# Point mutations in a nanobody designed against ClpS

The target was the Clp protease adaptor ClpS from the Bacteroidota/Chlorobiota group.

Target sequence: MTQANKPASTEETLELEDVETSASEPWRVILYNDEDHTFEEVIAQLIKAIQCTREKASQLTFEVHHHGSAVVYEGEFDKALRVKAILEEIDLITEIKG

Starting nanobody (VHH), numbered sequentially along the chain: EVQLVESGGGLVQPGGSLTLSCAASGFTSTPYLMAWYRQAPGKKRELVAGIFIDGITYYADSVKGRFTISRDNAKNSVYLQMNSLRAEDTAVYYCAAPLDSDMWGADFPYWGQGTLVTVSS

Predicted starting complex, target first:
Amino acid sequence: MTQANKPASTEETLELEDVETSASEPWRVILYNDEDHTFEEVIAQLIKAIQCTREKASQLTFEVHHHGSAVVYEGEFDKALRVKAILEEIDLITEIKG
Amino acid sequence: EVQLVESGGGLVQPGGSLTLSCAASGFTSTPYLMAWYRQAPGKKRELVAGIFIDGITYYADSVKGRFTISRDNAKNSVYLQMNSLRAEDTAVYYCAAPLDSDMWGADFPYWGQGTLVTVSS
Repeated sequence: MTQANKPASTEETLELEDVETSASEPWRVILYNDEDHTFEEVIAQLIKAIQCTREKASQLTFEVHHHGSAVVYEGEFDKALRVKAILEEIDLITEIKG
Repeated sequence: EVQLVESGGGLVQPGGSLTLSCAASGFTSTPYLMAWYRQAPGKKRELVAGIFIDGITYYADSVKGRFTISRDNAKNSVYLQMNSLRAEDTAVYYCAAPLDSDMWGADFPYWGQGTLVTVSS
């Protein structure tokens, strides 16, 4: 089912065995704050990466500013990889967690 | 010199309403983001609400649906309408703003002196 999509940690099958119960088990993309970007740069990249409204992107950007990090995407692994890649096009710091 | 001056605090009964104001002066341009924080006795300062220059808002979960933040860019002022007040809303409320730049990672360097809100019967 979704076991074919274990690209992030292929040698750690035991840590991923619990994911086999649901194809929709959410993978999370976490965005971390930094001091190298403006609010507008991050907002624009979030819109590009997760195809959200400017309102949502602004709110996520402020959440990351205030808390140091935030989950900006929850969903399927293939999309999480694309979101991470797009965010990192401008050197944002991200992480995927299962 | 940058100054933020809060006003509008006072004593109010539970369920009551209060409007806080923050007047900003000394900025070279309209602040990109302004926020309200609060600090209750013996507790850490916490975010209440924020508002971007374009009017987009953010609220802490504890105040959603009860508090409304707004801004008047012509006056460089930010307002916090507080409705359905509860005892746990008792705190000193602070207005805060980032540097003139819109840099995402910078801490808020500008804070007002605070205005006390007391909610008690």

All structures and effects on binding were computed, and none was measured.

## Step 1: I56K

Binder Ile56, in CDR2, lay against Arg54, Glu55 and Ser58 on a target helix and was changed to lysine. The mutant was predicted to bind much worse than its parent, the starting design. Lys56 touched only target Arg54, and the hydrogen bond from the binder's Thr57 backbone to target Gln59 disappeared. Lost packing, compounded by neighbouring positive charges, was the likely cause.

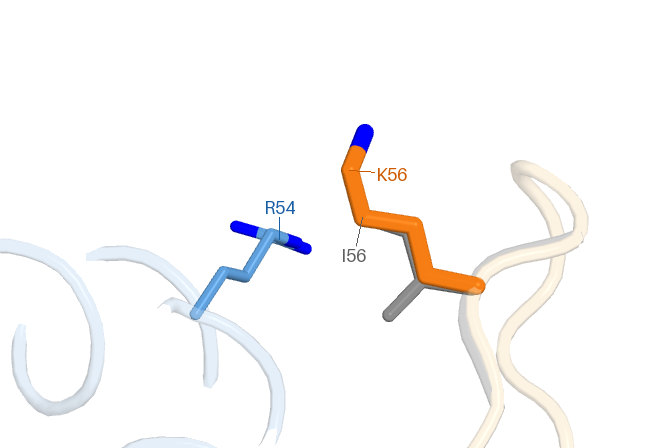
I56K beside target Arg54, with the parent laid onto the new pose, the old side chain in gray, the new one in orange and the target residue in blue. Dashes in these pictures mark polar contacts in a single prediction; only those that persist from model to model count as bonds in the text.

## Step 2: I56M

Methionine was next substituted for the same isoleucine, opposite target Arg54, Glu55 and Ser58. Predicted binding was sharply reduced. Met56 retained contact only with Glu55, and the backbone hydrogen bond to target Gln59 was again absent. Hydrophobicity alone therefore seemed insufficient, and the compact, branched shape of isoleucine probably mattered.

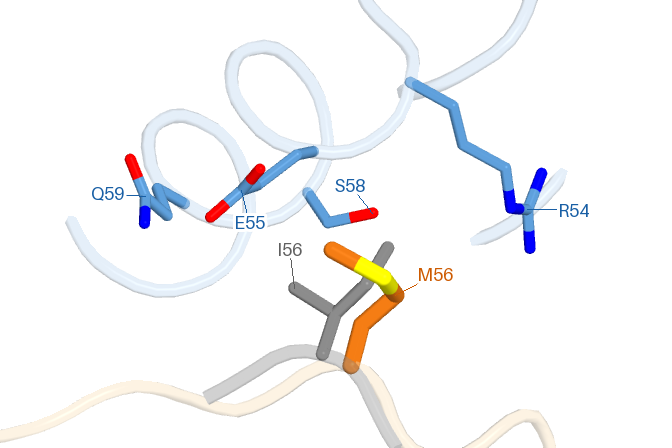
I56M with target Arg54, Glu55, Ser58 and Gln59.

## Step 3: T57N

Binder Thr57, the CDR2 residue whose backbone bonded to target Gln59, was replaced by asparagine. Predicted binding was essentially unchanged, and the parent was kept. Asn57 made the same bond, consistent with an interaction that depended little on the side chain.

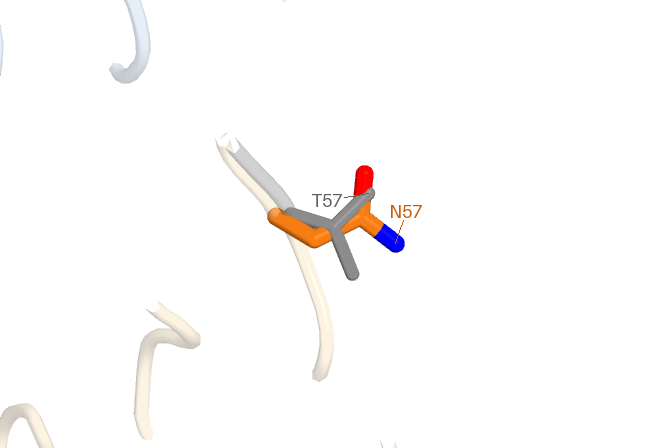
T57N, with no target residue near enough to be drawn.

## Step 4: W104S

Binder Trp104, in CDR3, was mutated to serine. The tryptophan had filled a pocket lined by target Leu31, Tyr32, Asn33, Asp34, His37, Thr38, Phe39, Val42, Thr61, Val64, His65 and Leu92. It also hydrogen-bonded to the Thr61 backbone and, through its own backbone, to His37 and His65.

The mutation was expected to hurt greatly. Ser104 touched only target Glu35, while binder Met103 shifted toward target Phe39 and Val42, and binder Asp102 lost its backbone bond to Phe39. In this parent, the rearranged loop apparently could not make up for the missing ring.

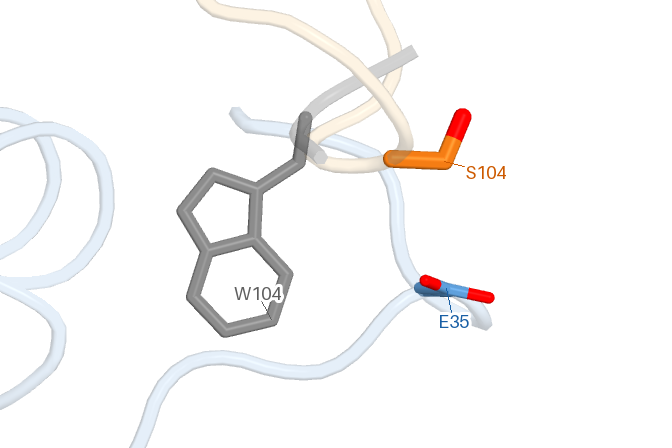
W104S near target Glu35, with the parent superimposed on the new pose.

## Step 5: F52Y

Binder Phe52, in CDR2, rested against target Phe39, Ser58 and Phe62 and was changed to tyrosine. This variant was predicted to bind better and became the parent. Tyr52 preserved those contacts and added a hydrogen bond to the backbone of target Ser58. The hydroxyl probably supplied a polar anchor at little cost to the aromatic packing.

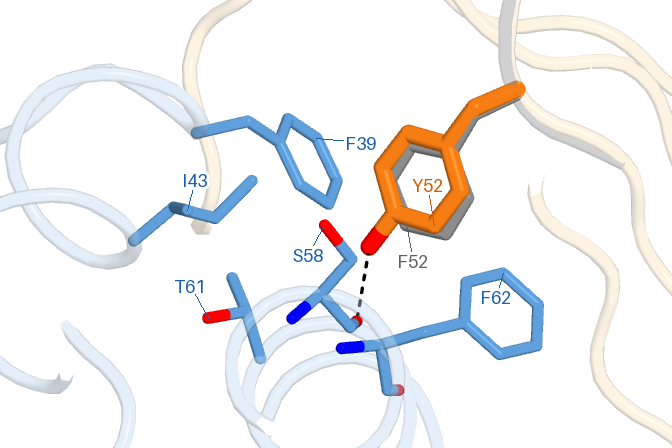
F52Y among target Phe39, Ile43, Ser58, Thr61 and Phe62.

## Step 6: Y58T

Threonine replaced binder Tyr58, a CDR2 residue lying across target Gln59, Phe62 and Glu63. Predicted binding was reduced relative to the F52Y parent. Thr58 reached only Phe62, suggesting that it was too short to cover this face of the helix.

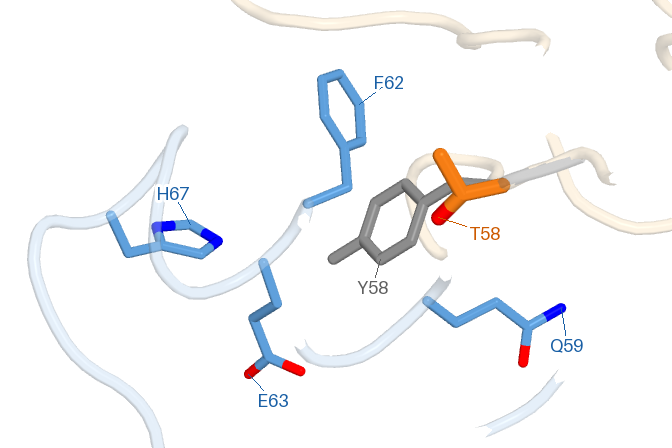
Y58T with target Gln59, Phe62, Glu63 and His67.

## Step 7: Y58N

The same tyrosine, with its contacts to target Gln59, Phe62 and Glu63, was changed to asparagine. The resulting nanobody was predicted to bind worse, so tyrosine was retained. Asn58 touched Gln59 and Phe62 but not Glu63. Both replacements pointed to the value of a broad ring, which a small polar group could not match.

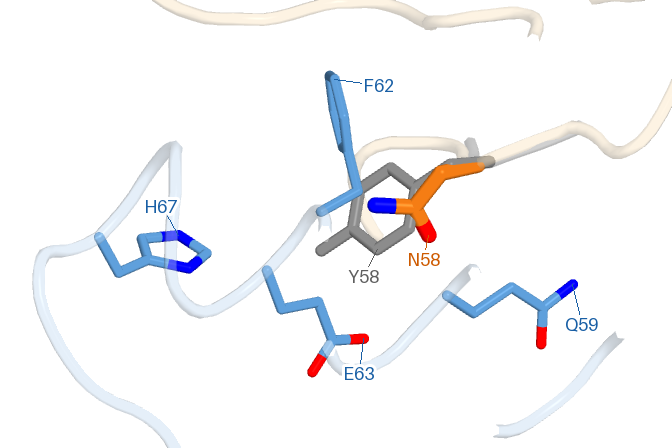
Y58N opposite target Gln59, Phe62, Glu63 and His67.

## Step 8: I56Y

Tyrosine was introduced in place of binder Ile56, which contacted target Arg54, Glu55 and Ser58. A large reduction in predicted binding followed. Tyr56 kept Arg54 and Glu55 but lost Ser58, and the backbone bond to target Gln59 was broken. Binder Asp54 also came close to the like-charged target Glu40, and binder Phe108 left target His65. The bulky ring may have displaced the nanobody as a whole.

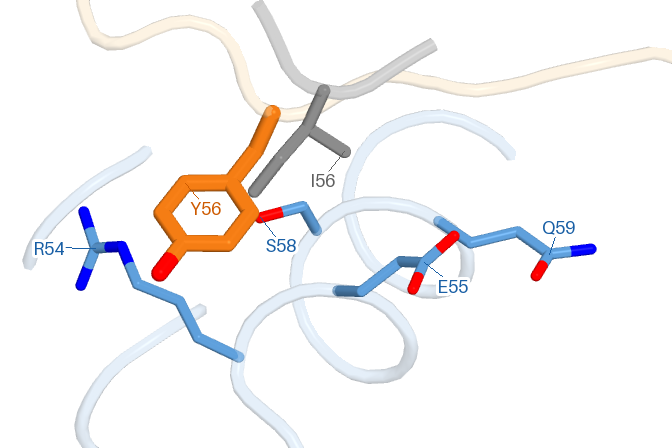
I56Y alongside target Arg54, Glu55, Ser58 and Gln59.

## Step 9: Y32D

Binder Tyr32, in CDR1, lay against target Phe39 and Glu40 and hydrogen-bonded to the latter. Its replacement by aspartate was expected to hurt severely. The mutant could not be placed reliably on the target, so no new contacts could be assigned. Removing the ring and bringing a negative charge near Glu40 were plausible causes.

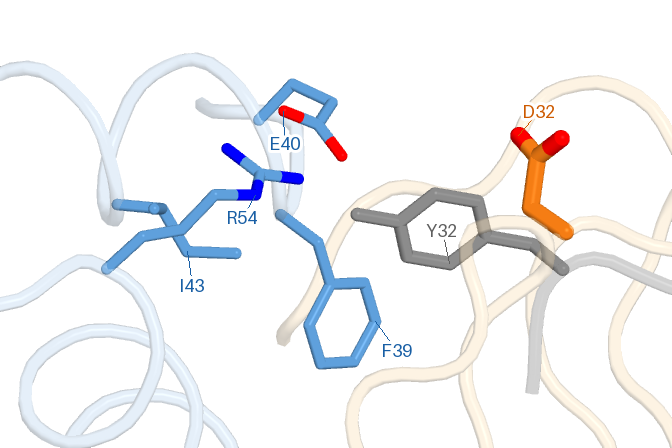
Y32D with target Phe39, Glu40, Ile43 and Arg54.

## Step 10: I56D

Binder Ile56 was mutated to aspartate at its contact with target Arg54, Glu55 and Ser58. Predicted binding was greatly reduced. Asp56 formed a salt bridge with Arg54 and a hydrogen bond to Ser58, but these apparently did not repay the lost packing. Like every other substitution here, it removed the bond from binder Thr57 to target Gln59, suggesting that isoleucine held the adjoining backbone in position.

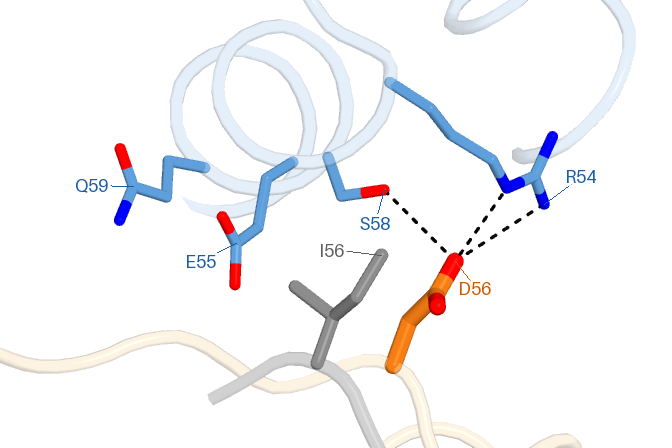
I56D facing target Arg54, Glu55, Ser58 and Gln59.

## Step 11: D100T

Binder Asp100, in CDR3, had no consistent contact with the target and was changed to threonine. Predicted binding was improved, and D100T was carried forward with F52Y. Thr100 only grazed target Thr38, and the backbone bond between binder Asp102 and target Phe39 was lost. The contacts did not explain the gain, although removing a negative charge near an acidic target loop may have contributed.

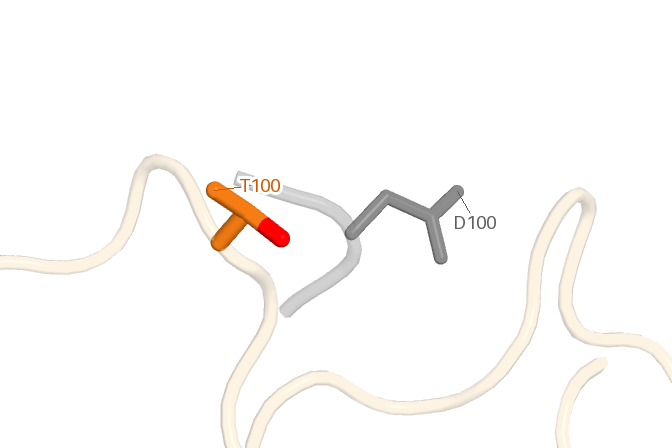
D100T, with the parent overlaid on the new pose and no target residue close enough to be shown.

## Step 12: Y32K

Lysine replaced binder Tyr32, which touched target Phe39 and hydrogen-bonded to Glu40. The mutant was predicted to bind far worse than the F52Y+D100T parent. Although opposite in charge to Glu40, Lys32 formed no lasting target contact, and binder Tyr52 lost its packing and hydrogen bond at target Ser58. The ring at position 32 probably helped to seat CDR2 as well as CDR1.

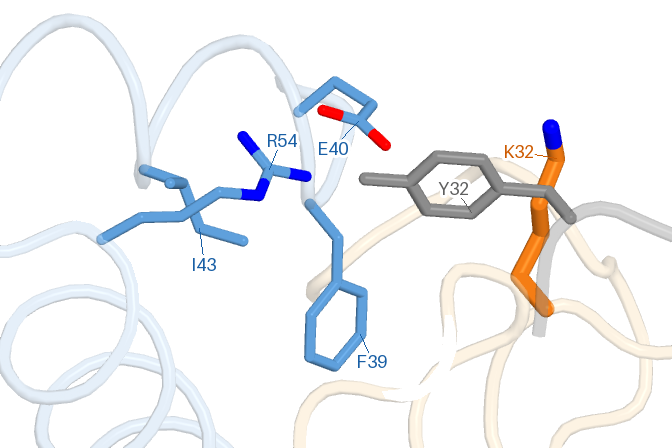
Y32K with target Phe39, Glu40, Ile43 and Arg54.

## Step 13: W104H

Binder Trp104, which reached target Leu31, Thr61, Val64 and Leu92 within the pocket, was changed to histidine. This mutation was expected to hurt considerably. His104 kept the backbone bonds to target His37 and His65 and added hydrogen bonds to Asn33 and the Asp34 backbone. However, it no longer reached Leu31, Thr61, Val64 or Leu92. The smaller, more polar ring seemed to hold the loop at the pocket while filling it poorly.

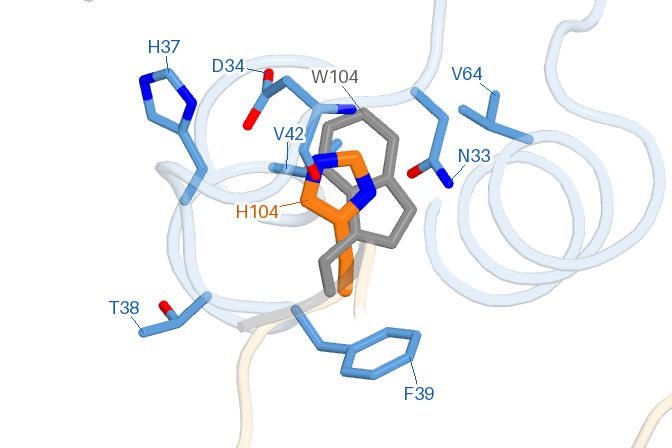
W104H among target Asn33, Asp34, His37, Thr38, Phe39, Val42 and Val64.

## Step 14: G105K

Binder Gly105, in CDR3, shared a backbone hydrogen bond with target Asp34 and was mutated to lysine. Predicted binding was strongly reduced. Lys105 kept that bond and added packing against target Asn33, Asp34 and Glu35, so its contacts did not account for the result. The loop may have needed a backbone geometry most easily adopted by glycine.

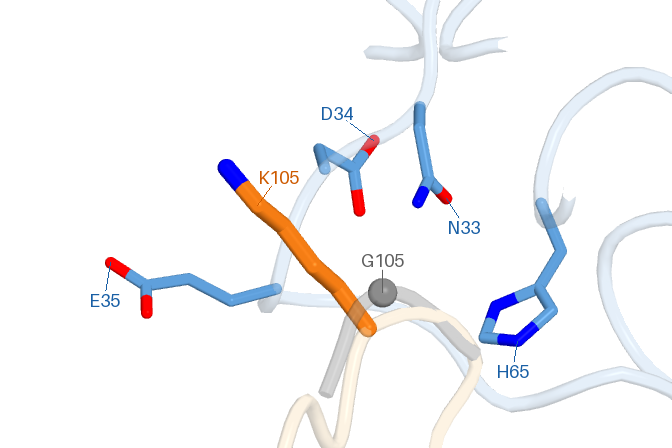
G105K beside target Asn33, Asp34, Glu35 and His65.

## Step 15: P98R

Arginine replaced binder Pro98, a CDR3 residue without a persistent target contact. The mutation was expected to help, and F52Y+D100T+P98R became the parent. Arg98 lay against target Phe39, and binder Ser101 gained both packing and a backbone-to-backbone hydrogen bond with that residue, while binder Tyr52 lost contact with target Ile43. The gain may have come from the long arginine side chain, from freeing the loop of proline's constraint, or from both.

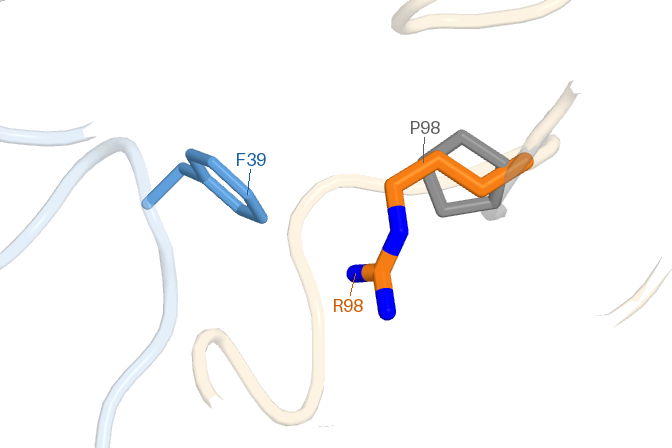
P98R next to target Phe39.

## Step 16: Y32K

Lysine was tested at binder position 32 in the new parent, where tyrosine still contacted target Phe39 and Glu40. The variant was predicted to bind much worse, and no dependable model of its complex was obtained. The added CDR3 contacts with Phe39 apparently could not substitute for the tyrosine.

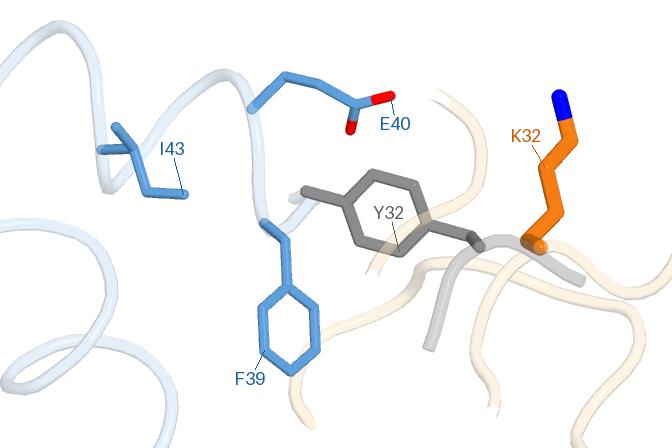
Y32K with target Phe39, Glu40 and Ile43.

## Step 17: A106V

Binder Ala106, in CDR3, lightly brushed target Glu35 and His65 and was changed to valine. Predicted binding remained about the same, and alanine was kept. Val106 rested more fully against Glu35, but a small hydrophobic contact with a charged residue probably offered little.

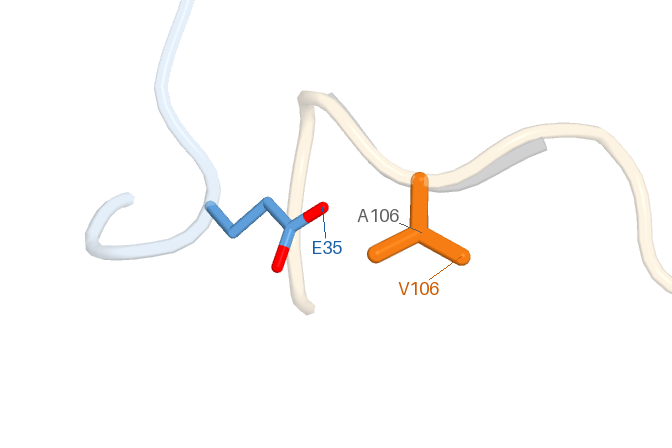
A106V near target Glu35.

## Step 18: W104K

Binder Trp104, still in the pocket bounded by target Leu31, Val42, Val64 and Leu92, was mutated to lysine. Predicted binding was roughly unchanged, and the parent was retained.

Lys104 lost the pocket contacts and only skimmed target Glu35 and Asp36. Binder Met103 took over the backbone bond to target His37, and binder Tyr52 gained a bond to the backbone of target Phe62. Meanwhile, binder Ser101, Gly105 and Phe108 each lost an interaction. These changes did not readily explain why lysine was tolerated when serine and histidine were not. Its charge may have suited the acidic rim, or P98R, absent from those earlier parents, may have lessened reliance on the pocket.

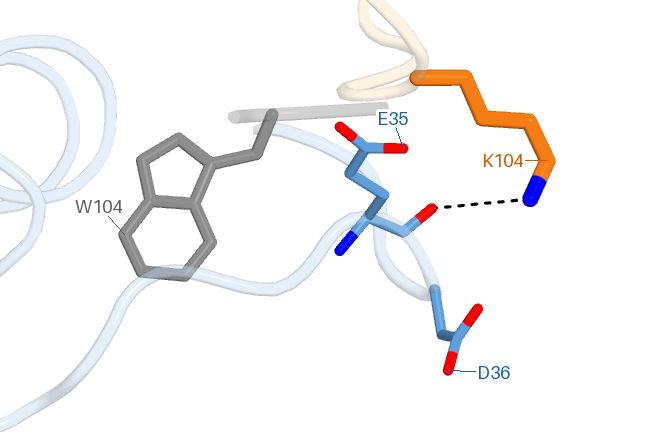
W104K near target Glu35 and Asp36, with the parent laid over the new pose.

## Step 19: M103G

Glycine replaced binder Met103, a CDR3 residue that made only marginal contact with target Glu35, His37 and Thr38. The mutant was predicted to bind about as well as the parent and was not adopted. Gly103 made the same faint contacts, suggesting that the methionine side chain contributed little in this parent.

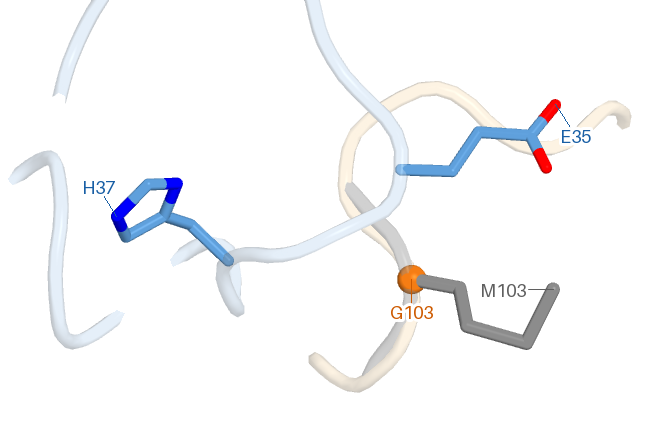
M103G with target Glu35 and His37.

## The resulting design: F52Y+P98R+D100T

The best design carried F52Y+P98R+D100T. It was predicted to bind far better than the starting nanobody, and its interface was modelled with confidence.

Final sequence: EVQLVESGGGLVQPGGSLTLSCAASGFTSTPYLMAWYRQAPGKKRELVAGIYIDGITYYADSVKGRFTISRDNAKNSVYLQMNSLRAEDTAVYYCAARLTSDMWGADFPYWGQGTLVTVSS

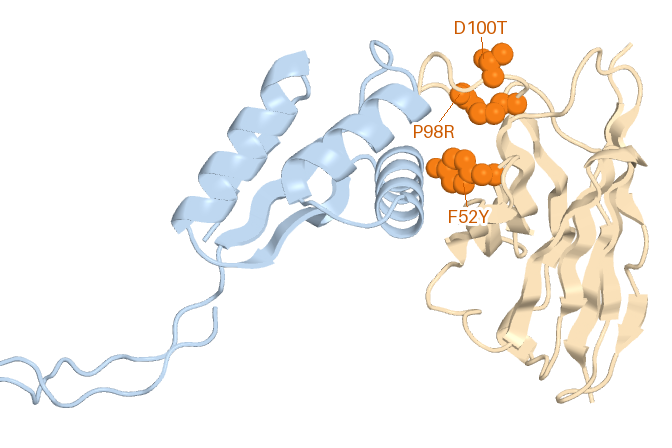
The whole final complex, with the target in pale blue, the binder in pale orange and the side chains that differ from the start as orange spheres.

## What the predictions favored against ClpS

The predictions favored aromatic binder residues around target Phe39 and Phe62. Tyrosine suited binder position 32, where it also bonded to target Glu40, and position 52, where its hydroxyl could reach the backbone of target Ser58. At position 58, its ring covered more of the helix than smaller polar residues did. Position 56 favored compact, branched isoleucine, which accompanied the backbone bond from binder Thr57 to target Gln59. Binder Leu33, Tyr37, Leu47, Asp54 and Phe108 also contacted the target but were not varied.

In CDR3, the predictions favored arginine over proline at position 98, threonine over aspartate at 100 and glycine over lysine at 105. Tryptophan at 104 filled the target pocket most completely, although lysine was tolerated outside the pocket in the triple mutant. Binder positions 57, 103 and 106 each accepted the one substitution tried, without benefit.

The changes to avoid, according to the predictions, were charged residues at binder position 32, small polar residues at 58, longer, bulkier or charged residues at 56, and serine or histidine at 104. Charge complementarity alone was a poor guide: I56D, Y32K and G105K each placed a charge near an opposite one on the target, and each greatly reduced predicted binding.